# Fitting an antibody to a DUF1858 domain-containing protein

The surface this antibody Fv covers on its target, a DUF1858 domain-containing protein, brings together helices and loops from both ends of the chain. It mixes nonpolar side chains with charged ones.

Target sequence: MRIDRKMKIEDVLQTYPETISVFSRYGVACPSCSAASYDNIEVGAKVHGIDVDQLLADLNATIIARN

Starting design: VH: EVQLVESGGGLVQPGGSLRLSCAASGFTFSDFDMNWVRQAPGKGLEWVGEITSKSLGYTTHYAESVKGRFTISRDDSKNSLYLQMNSLKTEDTAVYYCARFYYGYDYDDDEDYLDSPWGQGTTVTVSS VL: DIVMTQTPLSLSVTPGQPASISCKSSQSLLDPNGDNSLNWVLQKPGQSPQRLIYEASNRDSGVPDRFSGSGSGTDFTLKISRVEAEDVGVYYCMQLFKLPTFGQGTKLEIK

In silico complex, binder last:
Amino acid sequence: MRIDRKMKIEDVLQTYPETISVFSRYGVACPSCSAASYDNIEVGAKVHGIDVDQLLADLNATIIARN
Amino acid sequence: EVQLVESGGGLVQPGGSLRLSCAASGFTFSDFDMNWVRQAPGKGLEWVGEITSKSLGYTTHYAESVKGRFTISRDDSKNSLYLQMNSLKTEDTAVYYCARFYYGYDYDDDEDYLDSPWGQGTTVTVSS
Amino acid sequence: DIVMTQTPLSLSVTPGQPASISCKSSQSLLDPNGDNSLNWVLQKPGQSPQRLIYEASNRDSGVPDRFSGSGSGTDFTLKISRVEAEDVGVYYCMQLFKLPTFGQGTKLEIK
């Protein structure tokens, strides 16, 4: 697993820009929601009522599936 | 004690098929991504492919050199990893290792998750 | 794919002397936690590969302190302060930032 639950969402987006599509689909990375932008993935998922394991699976699939 | 043991290697003609197995013990197999790595005689290490853990959805990824010919699968109830090799070429001649890699902080408080075991390898010879 | 380039590919060292191996990646290996996704792996003659260093600079348990890893981003170095006979083998850098790739290997011999 290249992306883990303790990583800051902002840092993941900066390192792997392609992950914006996954975070947006889950509604986690919101520019107007400063707390969500600074939270780690686990906290961000909890705040939005999202299954953290599913979010991590989709994030990791996105960075691996890149041509 | 963590162990990975490969089996199923042998001699096969070009165009043939072979299925390798890797038996895992000493850790919760379903928690981990698993990898195949090969080494041609006198050459370096080459990553072959991976299958992700249960929580990551069992997705597979392959090196370009084997894509479309090799298939990785796992059976978590048997603590086993498999490599199905089809349309074998002489270039596929190698020792094949199964390995577990450490990808960072997910489990850094647990010494078992920090570990990165390799098996002893199984030899595949593709020759006419 | 991330290309890993090792130099030198072969190294012959007098016992007790230092050795240095360079590994350069085609893109940064720095992950979101600020750790470099780079391992050093040793394959001794007739043996399976074994990890020596993870995250560029952390020694595995049982690895002598004469081994040290350093570097960040794209440039990494493995140093052996005093080479011993048991250090012979092939050293690989390996990245785990994306789909794993290895350097070509550096064969260390005693002269």

Structures and outcomes are computed rather than measured, with each change judged by how a structure prediction model rates the interface. Binder residues are marked VH or VL and numbered sequentially along each chain. Each candidate is made from, and compared with, the working design, meaning the best so far. The starting design cannot be placed reliably on the target, so its contacts are unknown.

## Candidate 1

What happens when VL Asp31 and VL Pro100 both change to Tyr?

Prediction: Predicted binding is weaker with the added aromatic rings, and no reliable pose explains why. Neither is kept.

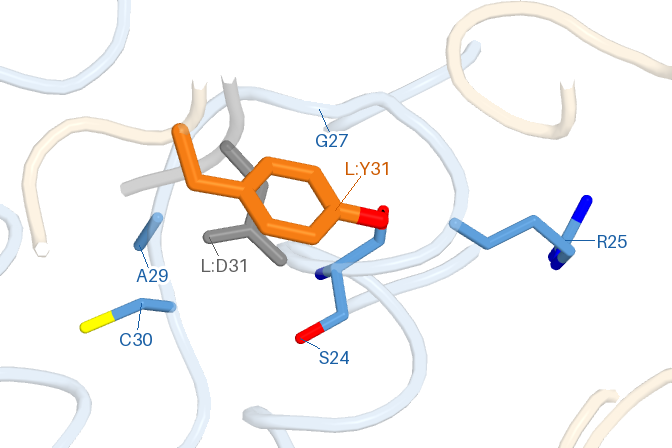
VL Asp31 to Tyr near target Ser24 and Arg25 (blue), with the old side chain (gray) overlaid on the pose of the new (orange). Throughout, dashed lines are the polar contacts of just the one model drawn; the description keeps to bonds found in a majority of the models.

## Candidate 2

How does VL Pro32 to Met fare with VL Lys98 to Gln?

Prediction: The pair, which removes a rigid ring and a positive charge, is predicted to bind worse and is dropped. Placement stays uncertain.

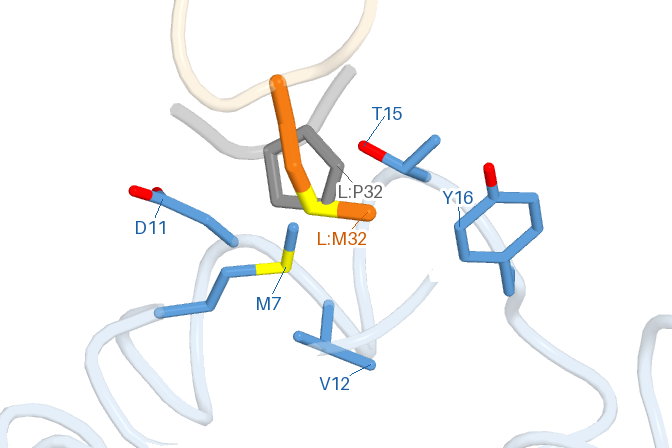
VL Pro32 to Met near target Met7 and Tyr16.

## Candidate 3

What follows from VL Asp31 to Gln and VL Asn33 to Ile, both in CDR-L1?

Prediction: Predicted binding is essentially unchanged. The less polar loop brings no dependable pose, and the working design stays.

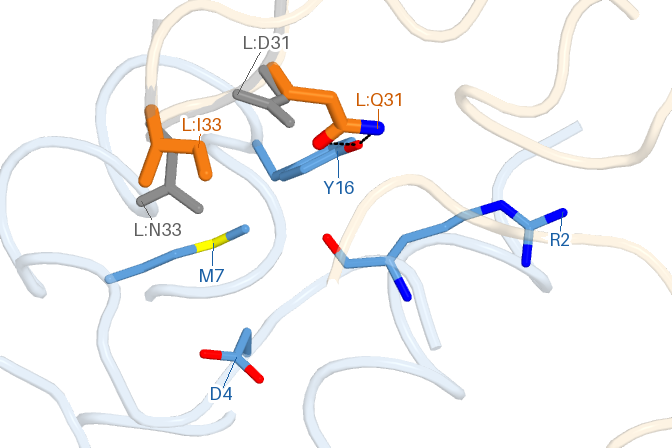
VL Asp31 to Gln and VL Asn33 to Ile near target Asp4 and Met7.

## Candidate 4

What about VH Glu50 to His in CDR-H2, with VH Tyr103 to Val in CDR-H3?

Prediction: Giving up the acid and the phenol ring weakens predicted binding, with no trustworthy contacts to interpret. Both substitutions are discarded.

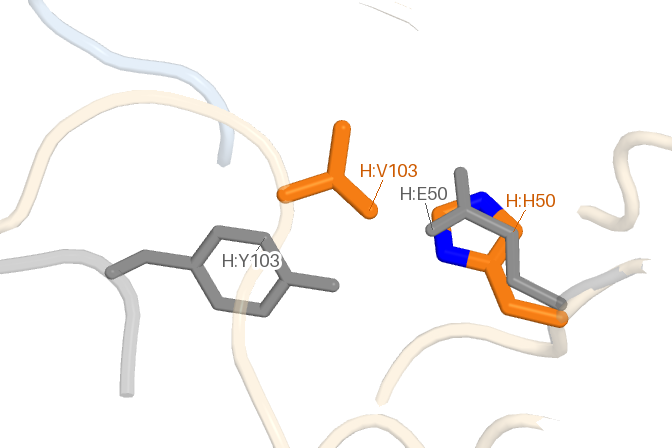
VH Glu50 to His and VH Tyr103 to Val, with the old binder overlaid on the new pose.

## Candidate 5

How does the design respond to VL Pro32 to Ile and VL Asn33 to Phe?

Prediction: With this greasier CDR-L1 it is predicted to bind worse, and its position remains unresolved. Neither carries forward.

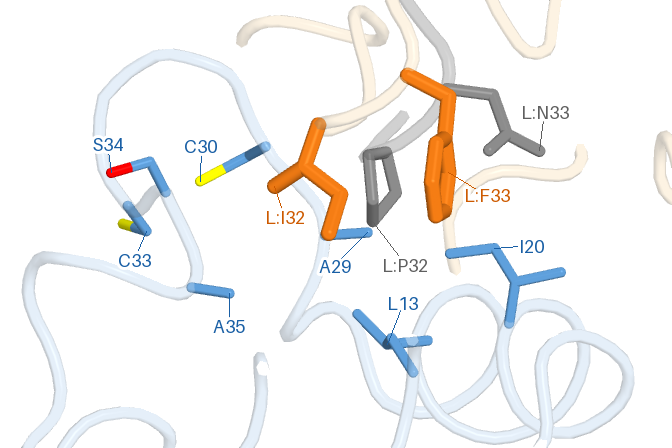
VL Pro32 to Ile and VL Asn33 to Phe, overlaid near target Leu13 and Cys30.

## Candidate 6

What comes of VL Pro32 to Tyr with VL Phe97 to Gln?

Prediction: Predicted binding weakens when CDR-L1 gains an aromatic ring and CDR-L3 loses one. The candidate, still without a clear pose, is set aside.

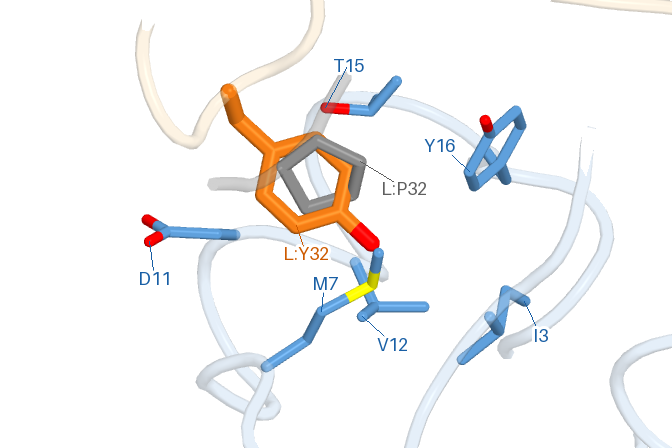
VL Pro32 to Tyr near target Met7 and Val12.

## Candidate 7

What if VH Glu50 to Gly removes a side chain while VL Lys98 to Trp enlarges one?

Prediction: This candidate is predicted to bind worse and is dropped. Its uncertain placement offers no explanation.

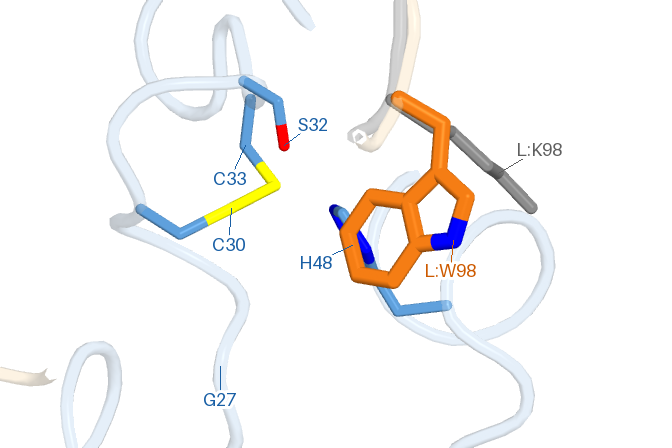
VL Lys98 to Trp, overlaid near target Cys30 and His48.

## Candidate 8

How do two aromatic exchanges, VH Tyr103 to His and VL Phe97 to Tyr, fare?

Prediction: The more polar rings give weaker predicted binding and no settled pose, so neither stays.

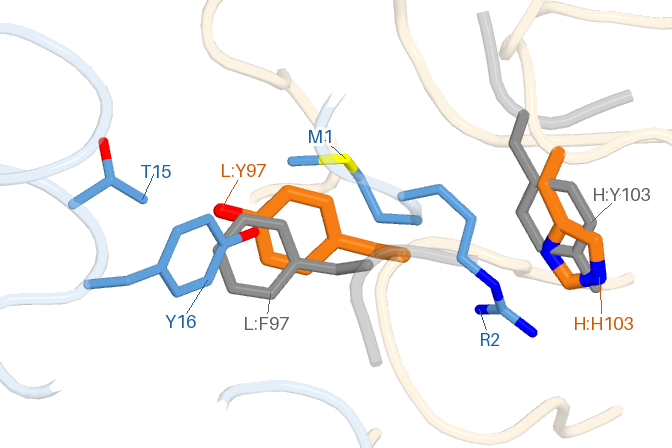
VH Tyr103 to His and VL Phe97 to Tyr near target Arg2 and Tyr16.

## Candidate 9

What results from VH Tyr103 to Phe with VL Asn33 to Phe?

Prediction: Without the hydroxyl and the amide, the design is predicted to bind worse. Contacts remain unknown, and the starting sequence stands.

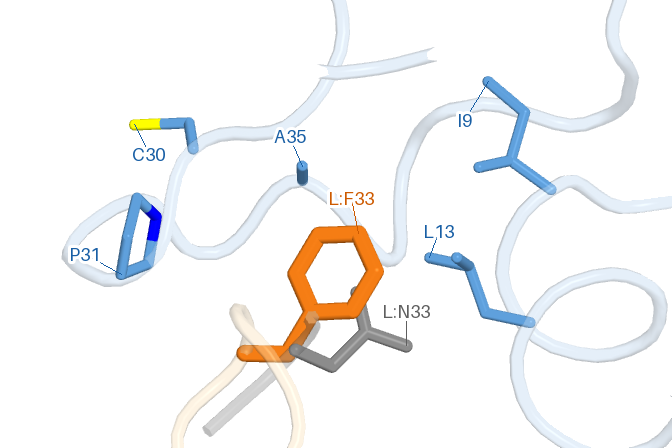
VL Asn33 to Phe, overlaid near target Ile9 and Leu13.

## Candidate 10

What do VL Leu96 to Thr and VL Phe97 to Ile do in CDR-L3?

Prediction: This candidate is predicted to bind far better and becomes the working design. A credible pose emerges, with backbone hydrogen bonds linking VL Thr96 to target Arg2 and VL Ile97 to target Tyr16, against which it also rests. These smaller, beta-branched residues may shape the loop for a close approach, though their contributions cannot be separated.

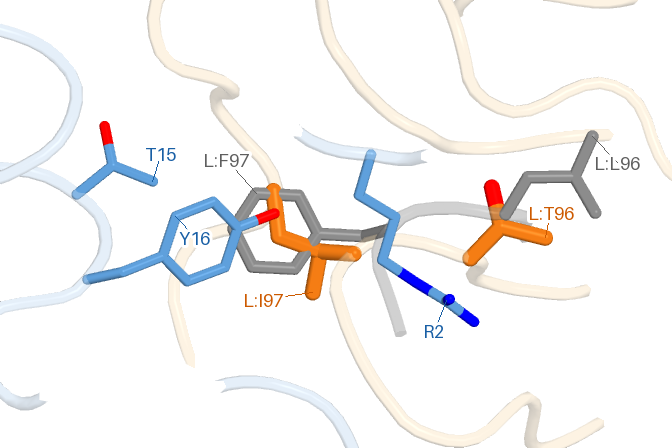
VL Leu96 to Thr and VL Phe97 to Ile near target Arg2 and Tyr16.

## Candidate 11

VH Ser55 grazes target Ala57, and VH Tyr105 lies against target Met1 and Asp4. What follows from VH Ser55 to Tyr and VH Tyr105 to Leu?

Prediction: Predicted binding is weaker, so neither is kept. VH Leu105 retains the same partners, VH Tyr55 only brushes target Asp53 and Ala57, and VH Asp33 gains a hydrogen bond to the backbone of target Met1. These contacts do not explain the decline.

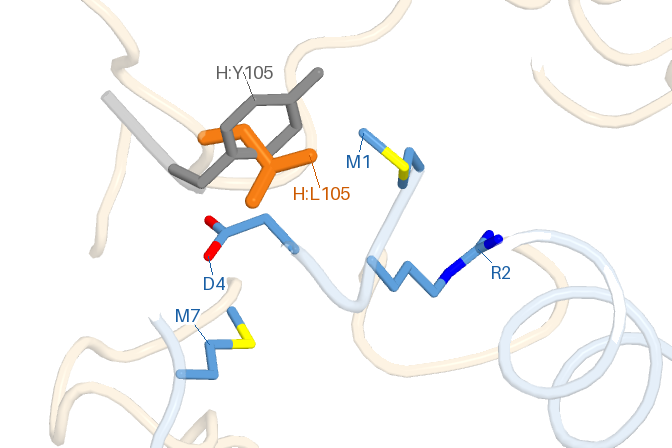
VH Tyr105 to Leu near target Met1 and Asp4.

## Candidate 12

VL Asp31 skims target Thr15, while VL Ile97 engages target Tyr16. How do VL Asp31 to Ser and VL Ile97 to Asp fare?

Prediction: The pair is predicted to bind far worse and is discarded. The pose becomes unreliable, perhaps because burying a charge against target Tyr16 is costly.

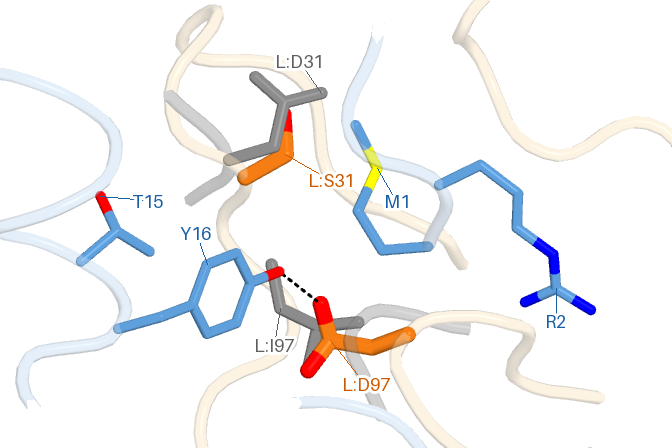
VL Asp31 to Ser and VL Ile97 to Asp near target Thr15 and Tyr16.

## Candidate 13

VL Pro32 nestles among target Met7, Asp11, Val12, Thr15 and Tyr16, whereas VH Ser55 just reaches target Ala57. What about VH Ser55 to Arg with VL Pro32 to Trp?

Prediction: Much weaker predicted binding rules the pair out. No dependable pose remains, possibly because tryptophan is too bulky for proline's niche.

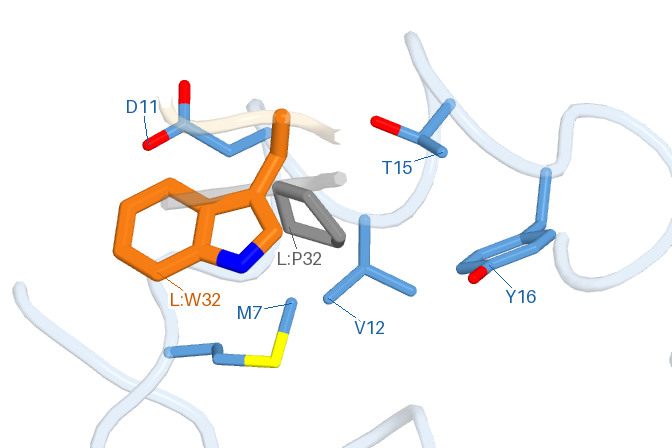
VL Pro32 to Trp near target Met7, Val12 and Tyr16.

## Candidate 14

VH Leu56 rests on target Met1, Ala57 and Asn60, and VL Pro32 occupies its niche. What comes of VH Leu56 to Asp with VL Pro32 to Arg?

Prediction: Predicted binding is far weaker, and the working design stays. Placement turns uncertain. Both substitutions put charges where nonpolar groups pack, so either could be responsible.

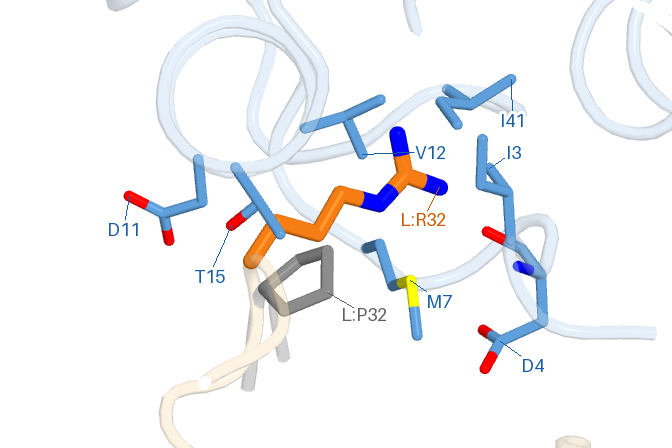
VL Pro32 to Arg, overlaid on the earlier pose near target Met7 and Asp11.

## Candidate 15

VH Tyr107 leans on target Arg5, and VL Pro32 on the patch around target Val12. What do VH Tyr107 to Asp and VL Pro32 to Val do?

Prediction: The candidate is predicted to bind much worse and is dropped. Its pose is unresolved. Valine is near proline in size, so lost loop rigidity may matter, as may the missing tyrosine ring.

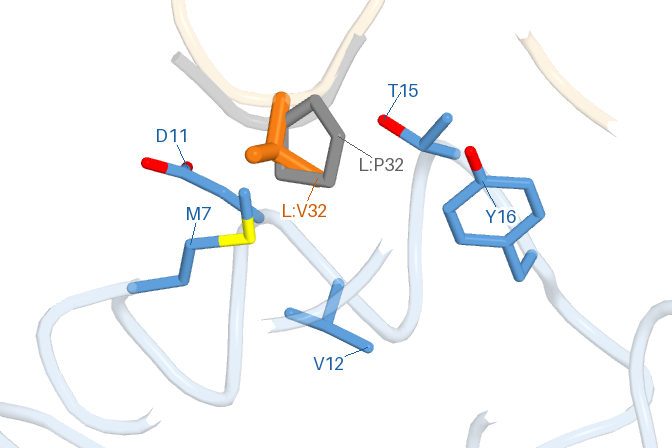
VL Pro32 to Val near target Val12 and Thr15.

## Candidate 16

VL Lys98 forms a salt bridge with target Glu18, contacts target Tyr16 and shares a backbone hydrogen bond with target Arg2. VH Ser55 grazes target Ala57. How do VH Ser55 to Lys and VL Lys98 to Tyr fare?

Prediction: Predicted binding is stronger, and both join the working design. VL Tyr98 keeps the backbone bond, hydrogen-bonds to target Glu18, and lies against target Tyr16, Glu18, Ile63 and Arg66. VH Lys55 meets target Met1, while VH Tyr105 loosens from target Asp4. Broader packing plausibly outweighs the lost salt bridge, though neither substitution is tested alone.

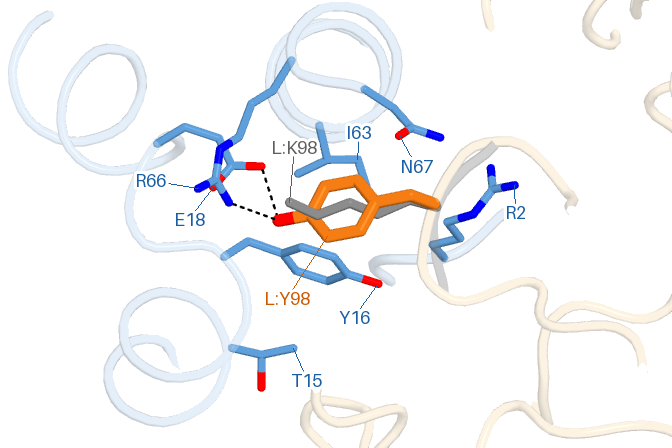
VL Lys98 to Tyr near target Tyr16, Glu18, Ile63 and Arg66.

## Candidate 17

VH Tyr105 now only brushes target Asp4, while VL Pro32 keeps its neighbors. What results from VH Tyr105 to His and VL Pro32 to Ser?

Prediction: Predicted binding weakens sharply, and neither is retained. The pose is no longer reliable, perhaps because serine supplies neither proline's nonpolar surface nor its stiffness.

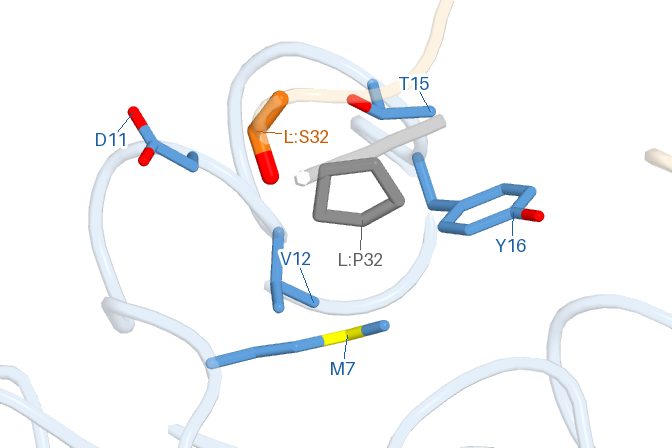
VL Pro32 to Ser, overlaid on the earlier pose near target Met7 and Tyr16.

## Candidate 18

VL Ile97 and VL Tyr98 both engage target Arg2 and Tyr16, with VL Tyr98 also reaching target Glu18, Ile63 and Arg66. What follows from VL Ile97 to Phe and VL Tyr98 to Asn?

Prediction: This candidate is predicted to bind far worse and is set aside. The pose shifts, and both positions lose their backbone hydrogen bonds. VL Phe97 sits against target Thr15 and Tyr16, while VL Asn98 scarcely reaches target Ile63, Ile64 and Arg66. VH Lys55 and VH Leu56 leave target Met1, and VH Tyr107 leaves target Lys6. New salt bridges, from VH Asp33 and VH Glu50 to target Arg2 and from VH Lys55 to target Asp53, apparently cannot compensate.

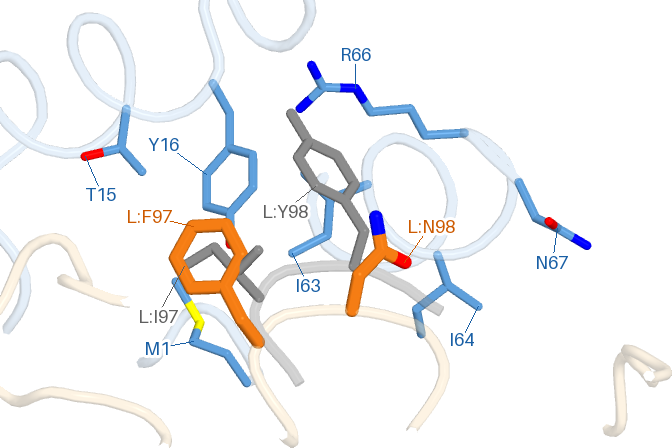
VL Ile97 to Phe and VL Tyr98 to Asn near target Tyr16 and Ile63.

## The resulting design

Candidate 16 is the best overall, carrying VH Lys55 with VL Thr96, Ile97 and Tyr98. It is predicted to bind far better than the start, with moderate confidence in its interface.

Final design: VH: EVQLVESGGGLVQPGGSLRLSCAASGFTFSDFDMNWVRQAPGKGLEWVGEITSKKLGYTTHYAESVKGRFTISRDDSKNSLYLQMNSLKTEDTAVYYCARFYYGYDYDDDEDYLDSPWGQGTTVTVSS VL: DIVMTQTPLSLSVTPGQPASISCKSSQSLLDPNGDNSLNWVLQKPGQSPQRLIYEASNRDSGVPDRFSGSGSGTDFTLKISRVEAEDVGVYYCMQTIYLPTFGQGTKLEIK

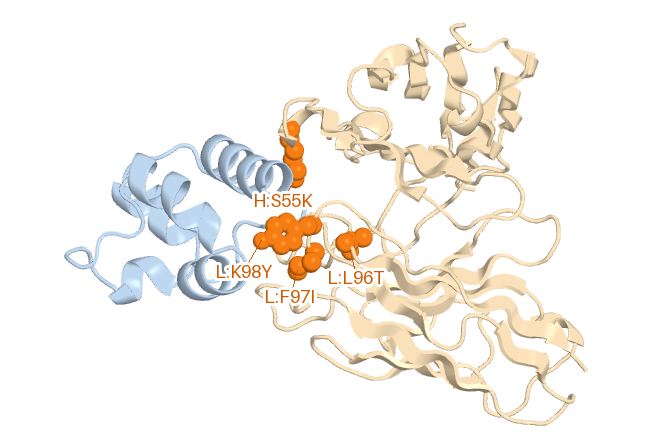
The whole complex, with the target pale blue, the binder pale orange and the substituted side chains as orange spheres.

## What this target wants

The predictions favor a CDR-L3 that makes backbone hydrogen bonds with target Arg2 and Tyr16. Threonine suits VL 96, a branched nonpolar side chain suits VL 97, and tyrosine at VL 98 combines broad packing with a hydrogen bond to target Glu18. In CDR-L1, they favor compact, rigid proline at VL 32.

In the favored pose, VH Lys55 and the nonpolar VH Leu56 cover target Met1, VH Tyr103 and VH Tyr107 rest on target Arg2 and Lys6 respectively, and VH Asp108 forms a salt bridge with target Arg5. VH His61 and VL Leu99 meet target Ile64.

The predictions discourage replacing VL Pro32, placing acids at VL 97, VH 56 or VH 107, and trading close CDR-L3 contacts for salt bridges elsewhere. Because every substitution comes paired with another, each single-position preference remains an inference.